Researcher: The target is the DUF6906 domain-containing protein from Bacillus infantis.

Target sequence: MSEEKKKRNKSEFPRWIELTYYDEKTGGILKYTGSAGDPNALFNLFDRLNLRKADVVQIFSNEHLIGEEEKNKLFDWVDKKRREKAEQMKNGKSPSRKQKEALQQANLDPAKHLIVKNLTKELHVINIETQRVAVIPA

Starting binder: QEKKLSDEDQKIIEEVVKQMQAFVAHMRKKKGFKKARLKELIKDLAERNPQRPEFKGIVGEDVKERFQEILKELD

Backbone model:
Amino acid sequence: MSEEKKKRNKSEFPRWIELTYYDEKTGGILKYTGSAGDPNALFNLFDRLNLRKADVVQIFSNEHLIGEEEKNKLFDWVDKKRREKAEQMKNGKSPSRKQKEALQQANLDPAKHLIVKNLTKELHVINIETQRVAVIPA
Amino acid sequence: QEKKLSDEDQKIIEEVVKQMQAFVAHMRKKKGFKKARLKELIKDLAERNPQRPEFKGIVGEDVKERFQEILKELD
Repeated sequence: MSEEKKKRNKSEFPRWIELTYYDEKTGGILKYTGSAGDPNALFNLFDRLNLRKADVVQIFSNEHLIGEEEKNKLFDWVDKKRREKAEQMKNGKSPSRKQKEALQQANLDPAKHLIVKNLTKELHVINIETQRVAVIPA
Repeated sequence: QEKKLSDEDQKIIEEVVKQMQAFVAHMRKKKGFKKARLKELIKDLAERNPQRPEFKGIVGEDVKERFQEILKELD
């Protein structure tokens, strides 16, 4: 049974995302437009903008307004990913020699990443400076 | 002319209005946020929403009217 079919923002990628949100740093309403090519990119976008559900007025995905129910599910997923990221930062492991090579081949700095999952065909890694997650070939 | 909205159009309008109402309630709780700024934001969105393709025509006008009602109730 594929778990990807049950995730928020399932296999409907890439997505063109348009956001209208309150930004505490500027005290104003900002608009963001851009694409997310996969679920990790979507999470990284929401995390980079420090988005909280209550601060977001409108979300459009591929030009369709995200309704309140889907918005709730999306931010529940974002919150779950944030908690997982915090645990990964605490429990991540330094890359082995082979894993450093895999990081380099993916154009990632081995000195700035921890290994979160070491699977047969892929590595899940987190950047210790940006806290961004990525999945790369093993 | 027609004030009949499809079920889909009415659903869009109600979701947009609900989202704005929730945002207004949230912003009123923030320390230091001024009511005048919230009014300015609502006015801006009331004018920009009807310009979007899915809000053109009567859907956009209804959304704008609903936002103007929210704006008046802030006083």

Modeller: All structures and binding effects here are computed estimates that only experiments could confirm.

Researcher: What does F23Q, in the binder's first helix, do?

Modeller: It brings a large predicted loss. F23 rests against the target's Y22, I29, D55 and V57, and with glutamine the binder has no reliable placement. A polar amide is probably a poor substitute for a broad ring on this mostly hydrophobic patch. The starting design remains the baseline.

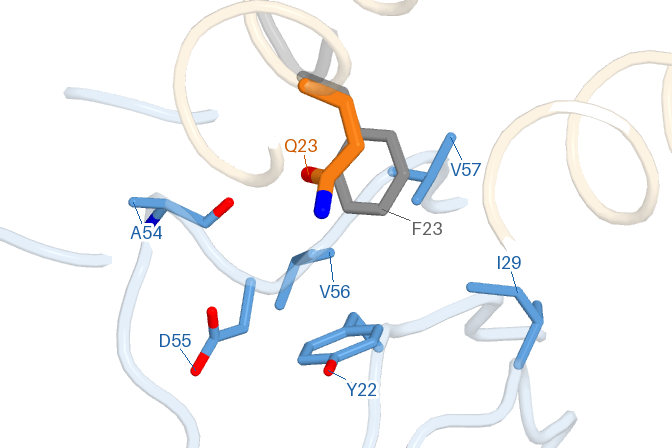
F23Q with the target's Y22, I29, D55 and V57, showing the old side chain in gray, the new one in orange and target residues in blue. Dashes in these pictures mark polar contacts in a single prediction; a bond that most other predictions lack is treated as absent in the text.

Researcher: And K30P, in the loop after that helix?

Modeller: The binder is predicted to bind far more weakly. K30 lies against the target's Y22 and forms salt bridges with its E24 and D55. Proline removes the charge and constrains the backbone, either of which could explain why no dependable pose emerges. Lysine stays.

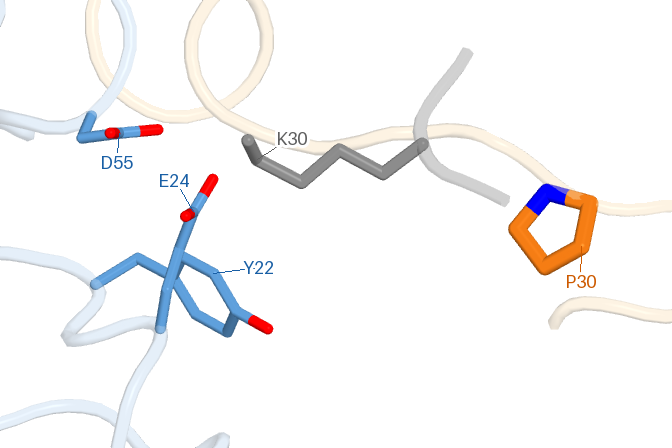
K30P with the target's Y22, E24 and D55.

Researcher: How does R52L fare, in the loop after the second helix?

Modeller: Predicted binding is about the same. The binder's R52 pairs with the target's E18 and leans on its F60. Leucine gives up the salt bridge but keeps the ring contact, suggesting that the charge pair is dispensable. The baseline is unchanged.

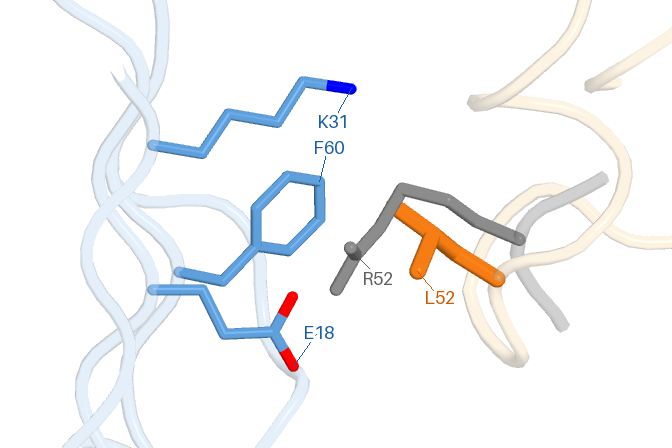
R52L with the target's E18, K31 and F60.

Researcher: What about Q19K, in the first helix?

Modeller: That is a large predicted loss, so glutamine stays. Q19 hydrogen-bonds to the backbone of the target's I66, whereas the lysine variant has no trustworthy pose. A neutral amide may fit this backbone site in a way that a longer, charged side chain cannot.

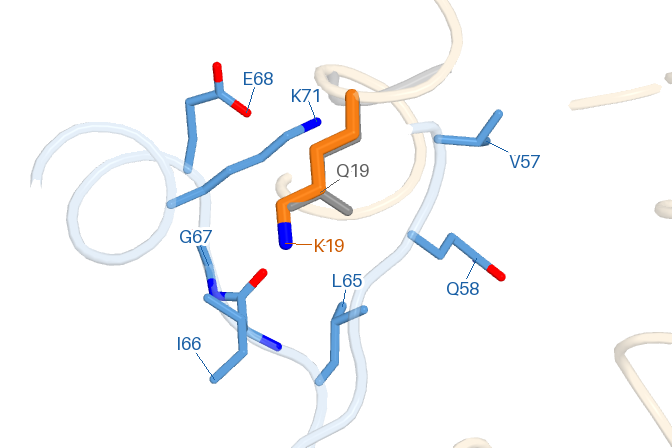
Q19K with nearby target residues, including Q58, L65 and I66.

Researcher: What happens with F23L?

Modeller: This variant is predicted to bind much more weakly and is set aside. Leucine is hydrophobic, yet no convincing complex replaces the one with F23 against the target's Y22, I29, D55 and V57. Taken with F23Q, this suggests that the ring's size and flat shape matter as well as its hydrophobicity.

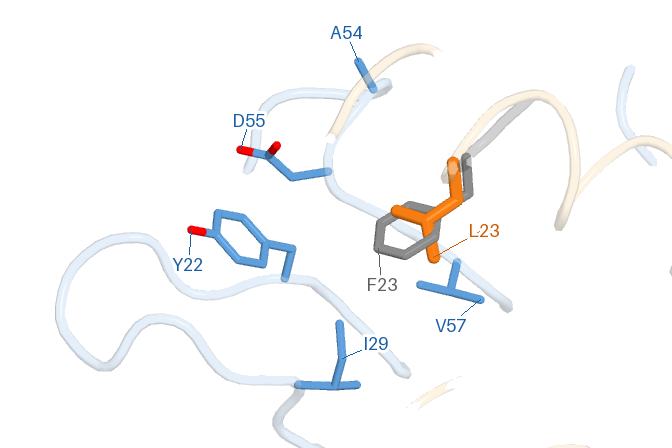
F23L with the target's Y22, I29, D55 and V57.

Researcher: And L41V, in the second helix?

Modeller: Predicted binding hardly moves. Valine touches the target's I29 as leucine does, so a smaller hydrophobic group seems sufficient. Elsewhere, the binder's M20 meets the target's V57 and its F55 meets L65, with no net benefit. The baseline keeps leucine.

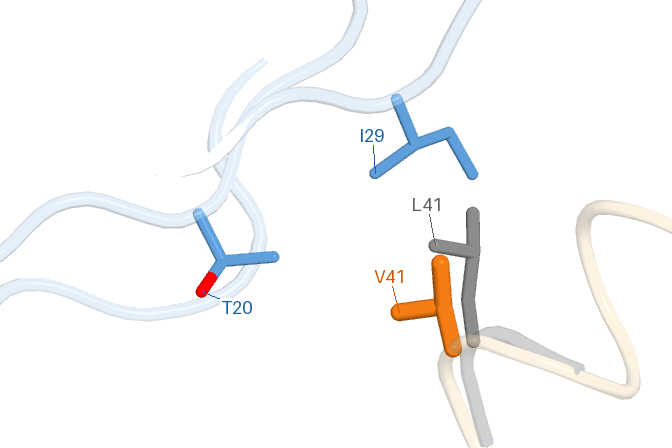
L41V with the target's T20 and I29.

Researcher: What does A22I do in the first helix?

Modeller: It is predicted to bind more tightly. Alanine has no consistent target contact, while isoleucine reaches the target's E68, presumably along the nonpolar part of that side chain. The binder's L41 also gains contact with the target's Y22 and G28, and its E15 with L65. Binder F23 loses contact with D55, and binder R48 no longer sits near the like-charged K31. The benefit may therefore include a small resettling of the interface. A22I joins the baseline.

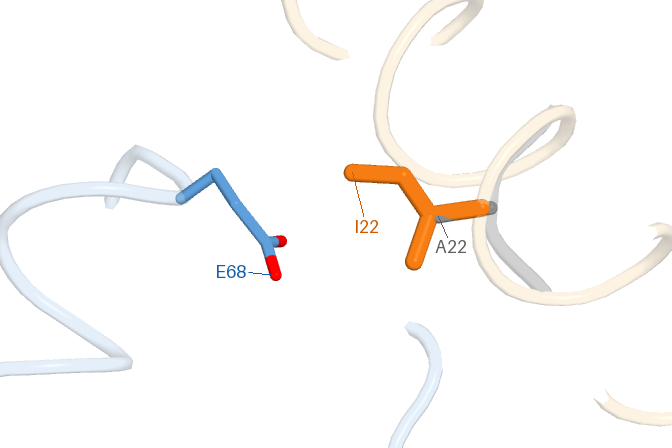
A22I with the target's E68.

Researcher: How about H26L+D44E, one change in each of those helices?

Modeller: Together they give a predicted loss and are dropped. Leucine keeps H26's contact with the target's A54 but cannot make its hydrogen bond to D55. Binder residue 44 only grazes the target's I29 in either form. The missing hydrogen bond is a plausible cause, though neither change is tested alone.

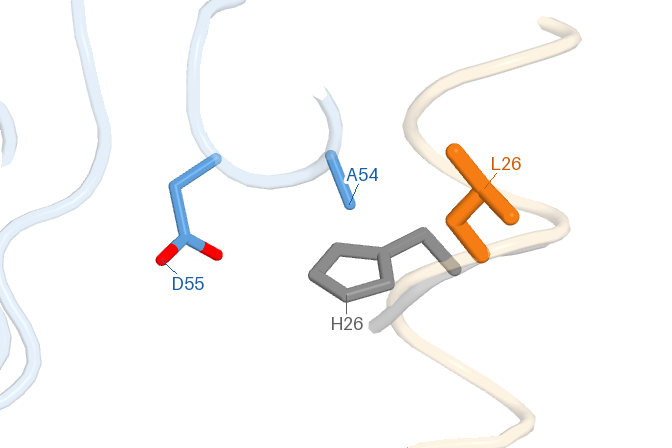
H26L with the target's A54 and D55.

Researcher: What comes of E15R+K30F, in the first helix and the following loop?

Modeller: The pair is predicted to bind far more weakly. In the baseline, E15 touches the target's L65 and G67 and hydrogen-bonds to the backbone of E68, while K30 pairs with the acidic E24 and D55. The variant cannot be placed reliably. Reversing one charge and removing another could both hurt, and this round cannot separate them. Neither is kept.

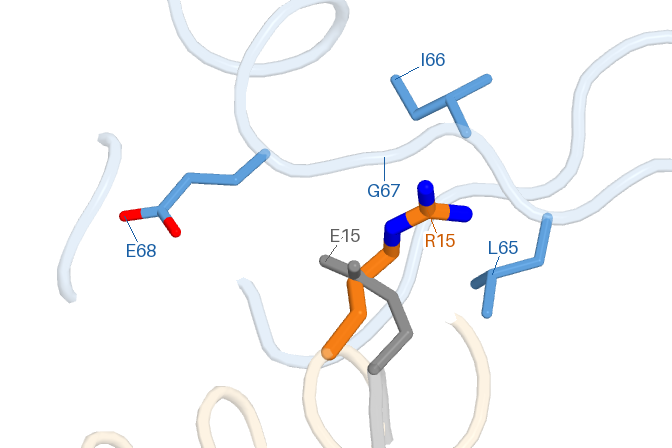
E15R with the target's L65, I66, G67 and E68.

Researcher: And E54D, in the loop after the second helix?

Modeller: There is no appreciable predicted difference. E54 touches the target's F60 but sits near its similarly charged E18. The shorter aspartate leaves both and only brushes E63, H64 and L65, so lost packing and relieved repulsion may roughly cancel. The baseline stands.

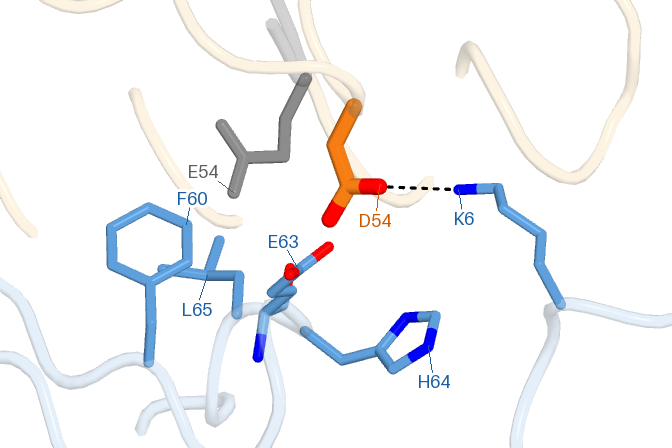
E54D with the target's F60, E63, H64 and L65.

Researcher: What if E15R comes with a change in the second helix, as E15R+R48Y?

Modeller: The result is a predicted loss. R15 still touches the target's L65 and G67, but its hydrogen bond goes to the backbone of L65 instead of E68. Y48 settles against the target's T20 and K31, where R48 merely skims I29. Added contact evidently need not help. Both rounds containing E15R lose, which casts suspicion on it without isolating it. The pair is discarded.

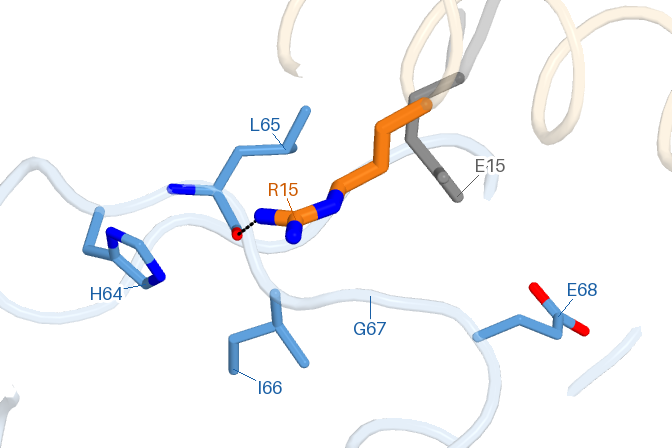
E15R with the target's H64, L65, I66, G67 and E68.

Researcher: What is the effect of M27G, late in the first helix?

Modeller: A large loss is predicted, so methionine stays. M27 lies against the target's Y22, and with glycine the binder finds no credible pose. Glycine removes the side chain covering that ring and also tends to destabilize helices, so both packing and local structure may suffer.

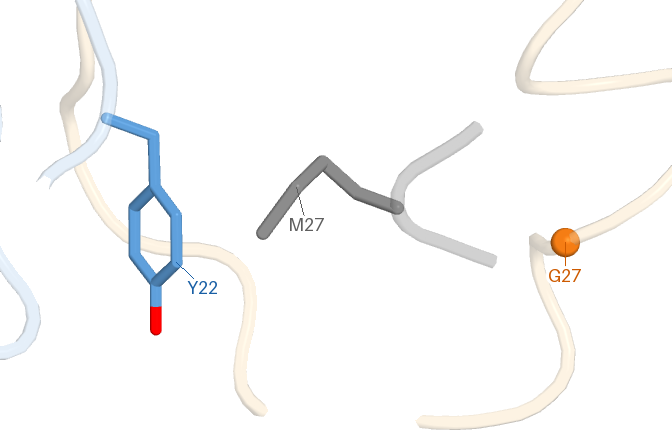
M27G with the target's Y22.

Researcher: And K30R+R37Q, in the first loop and the second helix?

Modeller: That combination is a predicted gain and becomes the baseline. R30 does what lysine does, touching the target's Y22 and pairing with E24 and D55, while remaining near the target's positive R52. Q37 loses R37's hydrogen bond to the backbone of the target's G27 and has no regular contact. Arginine's broad charged group may suit the acidic pair, but the contacts do not explain the gain, and neither change can take the credit alone.

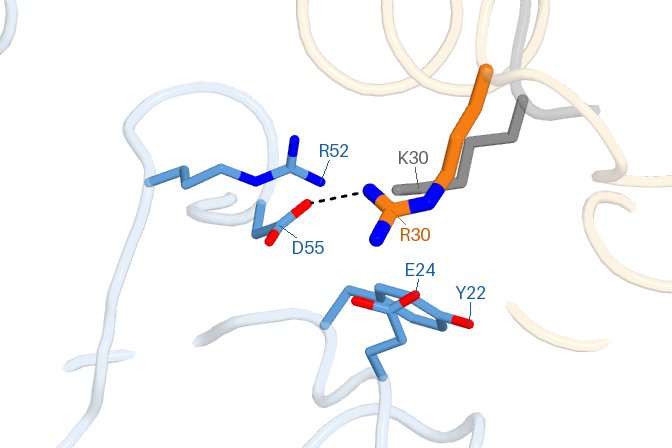
K30R with the target's Y22, E24, R52 and D55.

Researcher: How does Q19S+F23K, both in the first helix, turn out?

Modeller: It is predicted to bind much more weakly, and its placement is too uncertain to read new contacts. Serine may be too short for Q19's hydrogen bond to the target's I66 backbone, and lysine puts a charge where F23 covers Y22 and V57. Either could be responsible, since both positions are sensitive to single changes. The baseline holds.

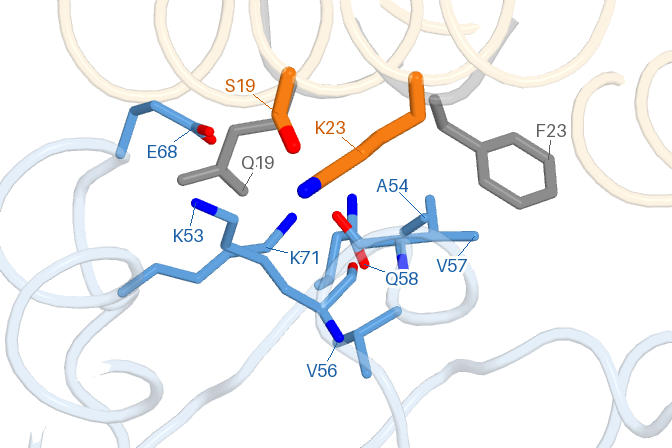
Q19S+F23K with nearby target residues, including A54, V57, Q58 and E68.

Researcher: What about L41N, in the second helix?

Modeller: Here the prediction is a loss. L41 now touches the target's Y22, G28 and I29. Asparagine keeps G28 and I29 and hydrogen-bonds to the backbone of G27, but leaves Y22, as does the binder's F33. New contacts from binder Q37 and L45 do not appear to compensate. Since valine is tolerated in the starting design, this site probably prefers a nonpolar side chain. Leucine is retained.

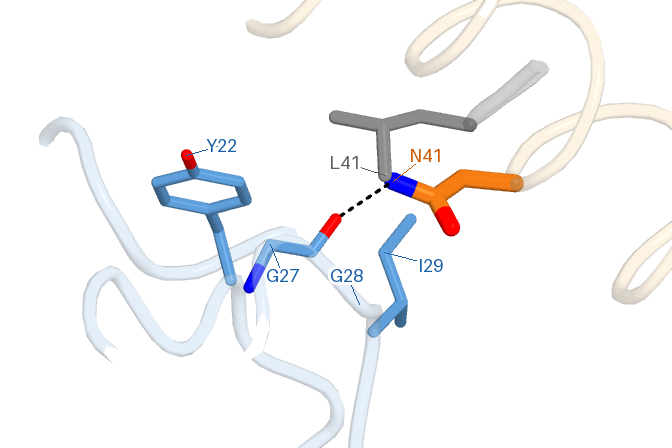
L41N with the target's Y22, G27, G28 and I29.

Researcher: And I12L, earlier in the first helix?

Modeller: This design is predicted to bind more tightly. Isoleucine scarcely reaches the target's L65, whereas leucine sits against it. The two are equal in size, but leucine branches farther from the backbone, which probably puts its hydrophobic end in a better place. I12L is carried forward.

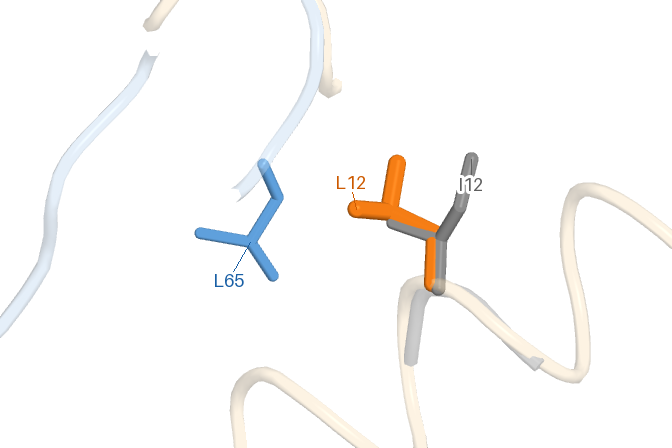
I12L with the target's L65.

Researcher: What does M27Q do in that helix?

Modeller: It is predicted to bind more weakly. Glutamine still touches the target's Y22, but the binder's R30 loses its salt bridges to E24 and D55, despite new packing by binder V16, M20 and F23. Together with M27G, this suggests that a long nonpolar side chain helps hold the region in place. The baseline keeps methionine.

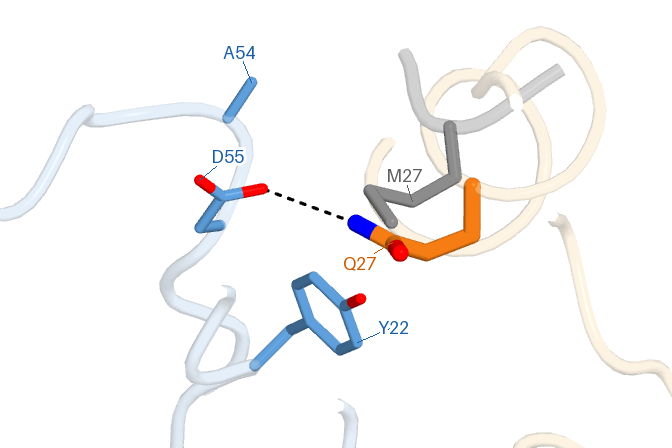
M27Q with the target's Y22, A54 and D55.

Researcher: Which design comes out best overall?

Modeller: The one carrying I12L+A22I+K30R+R37Q. It is predicted to bind far more tightly than the start, and its interface is modelled with confidence.

Final binder: QEKKLSDEDQKLIEEVVKQMQIFVAHMRKRKGFKKAQLKELIKDLAERNPQRPEFKGIVGEDVKERFQEILKELD

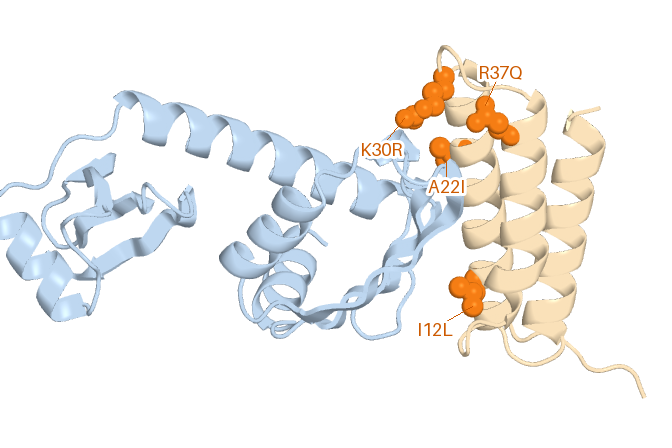
The final complex, with the target in pale blue, the binder in pale orange and side chains that differ from the start as orange spheres.

Researcher: So what does this target want from a binder?

Modeller: The predictions favor hydrophobic cover around the target's Y22, supplied by the binder's F23, M27, F33 and L41. Position 23 does best with its aromatic ring, 27 with a long nonpolar side chain, and 41 with leucine, although valine is tolerated. Beside this patch, they favor a positive residue at binder position 30, facing the target's E24 and D55.

Along the target's stretch from L65 to E68, they favor Q19's amide against the I66 backbone, with leucine at binder position 12 reaching L65 and isoleucine at 22 reaching E68. Keeping the binder's E15 and H26 is prudent, although the evidence comes only from paired changes. Binder positions 52 and 54, near the target's F60, look more forgiving.

The predictions argue against replacing F23 with anything tried here, putting lysine at binder position 19, glycine at 27 or proline at 30, and trading the nonpolar side chains at 27 and 41 for polar amides, even when that adds a hydrogen bond.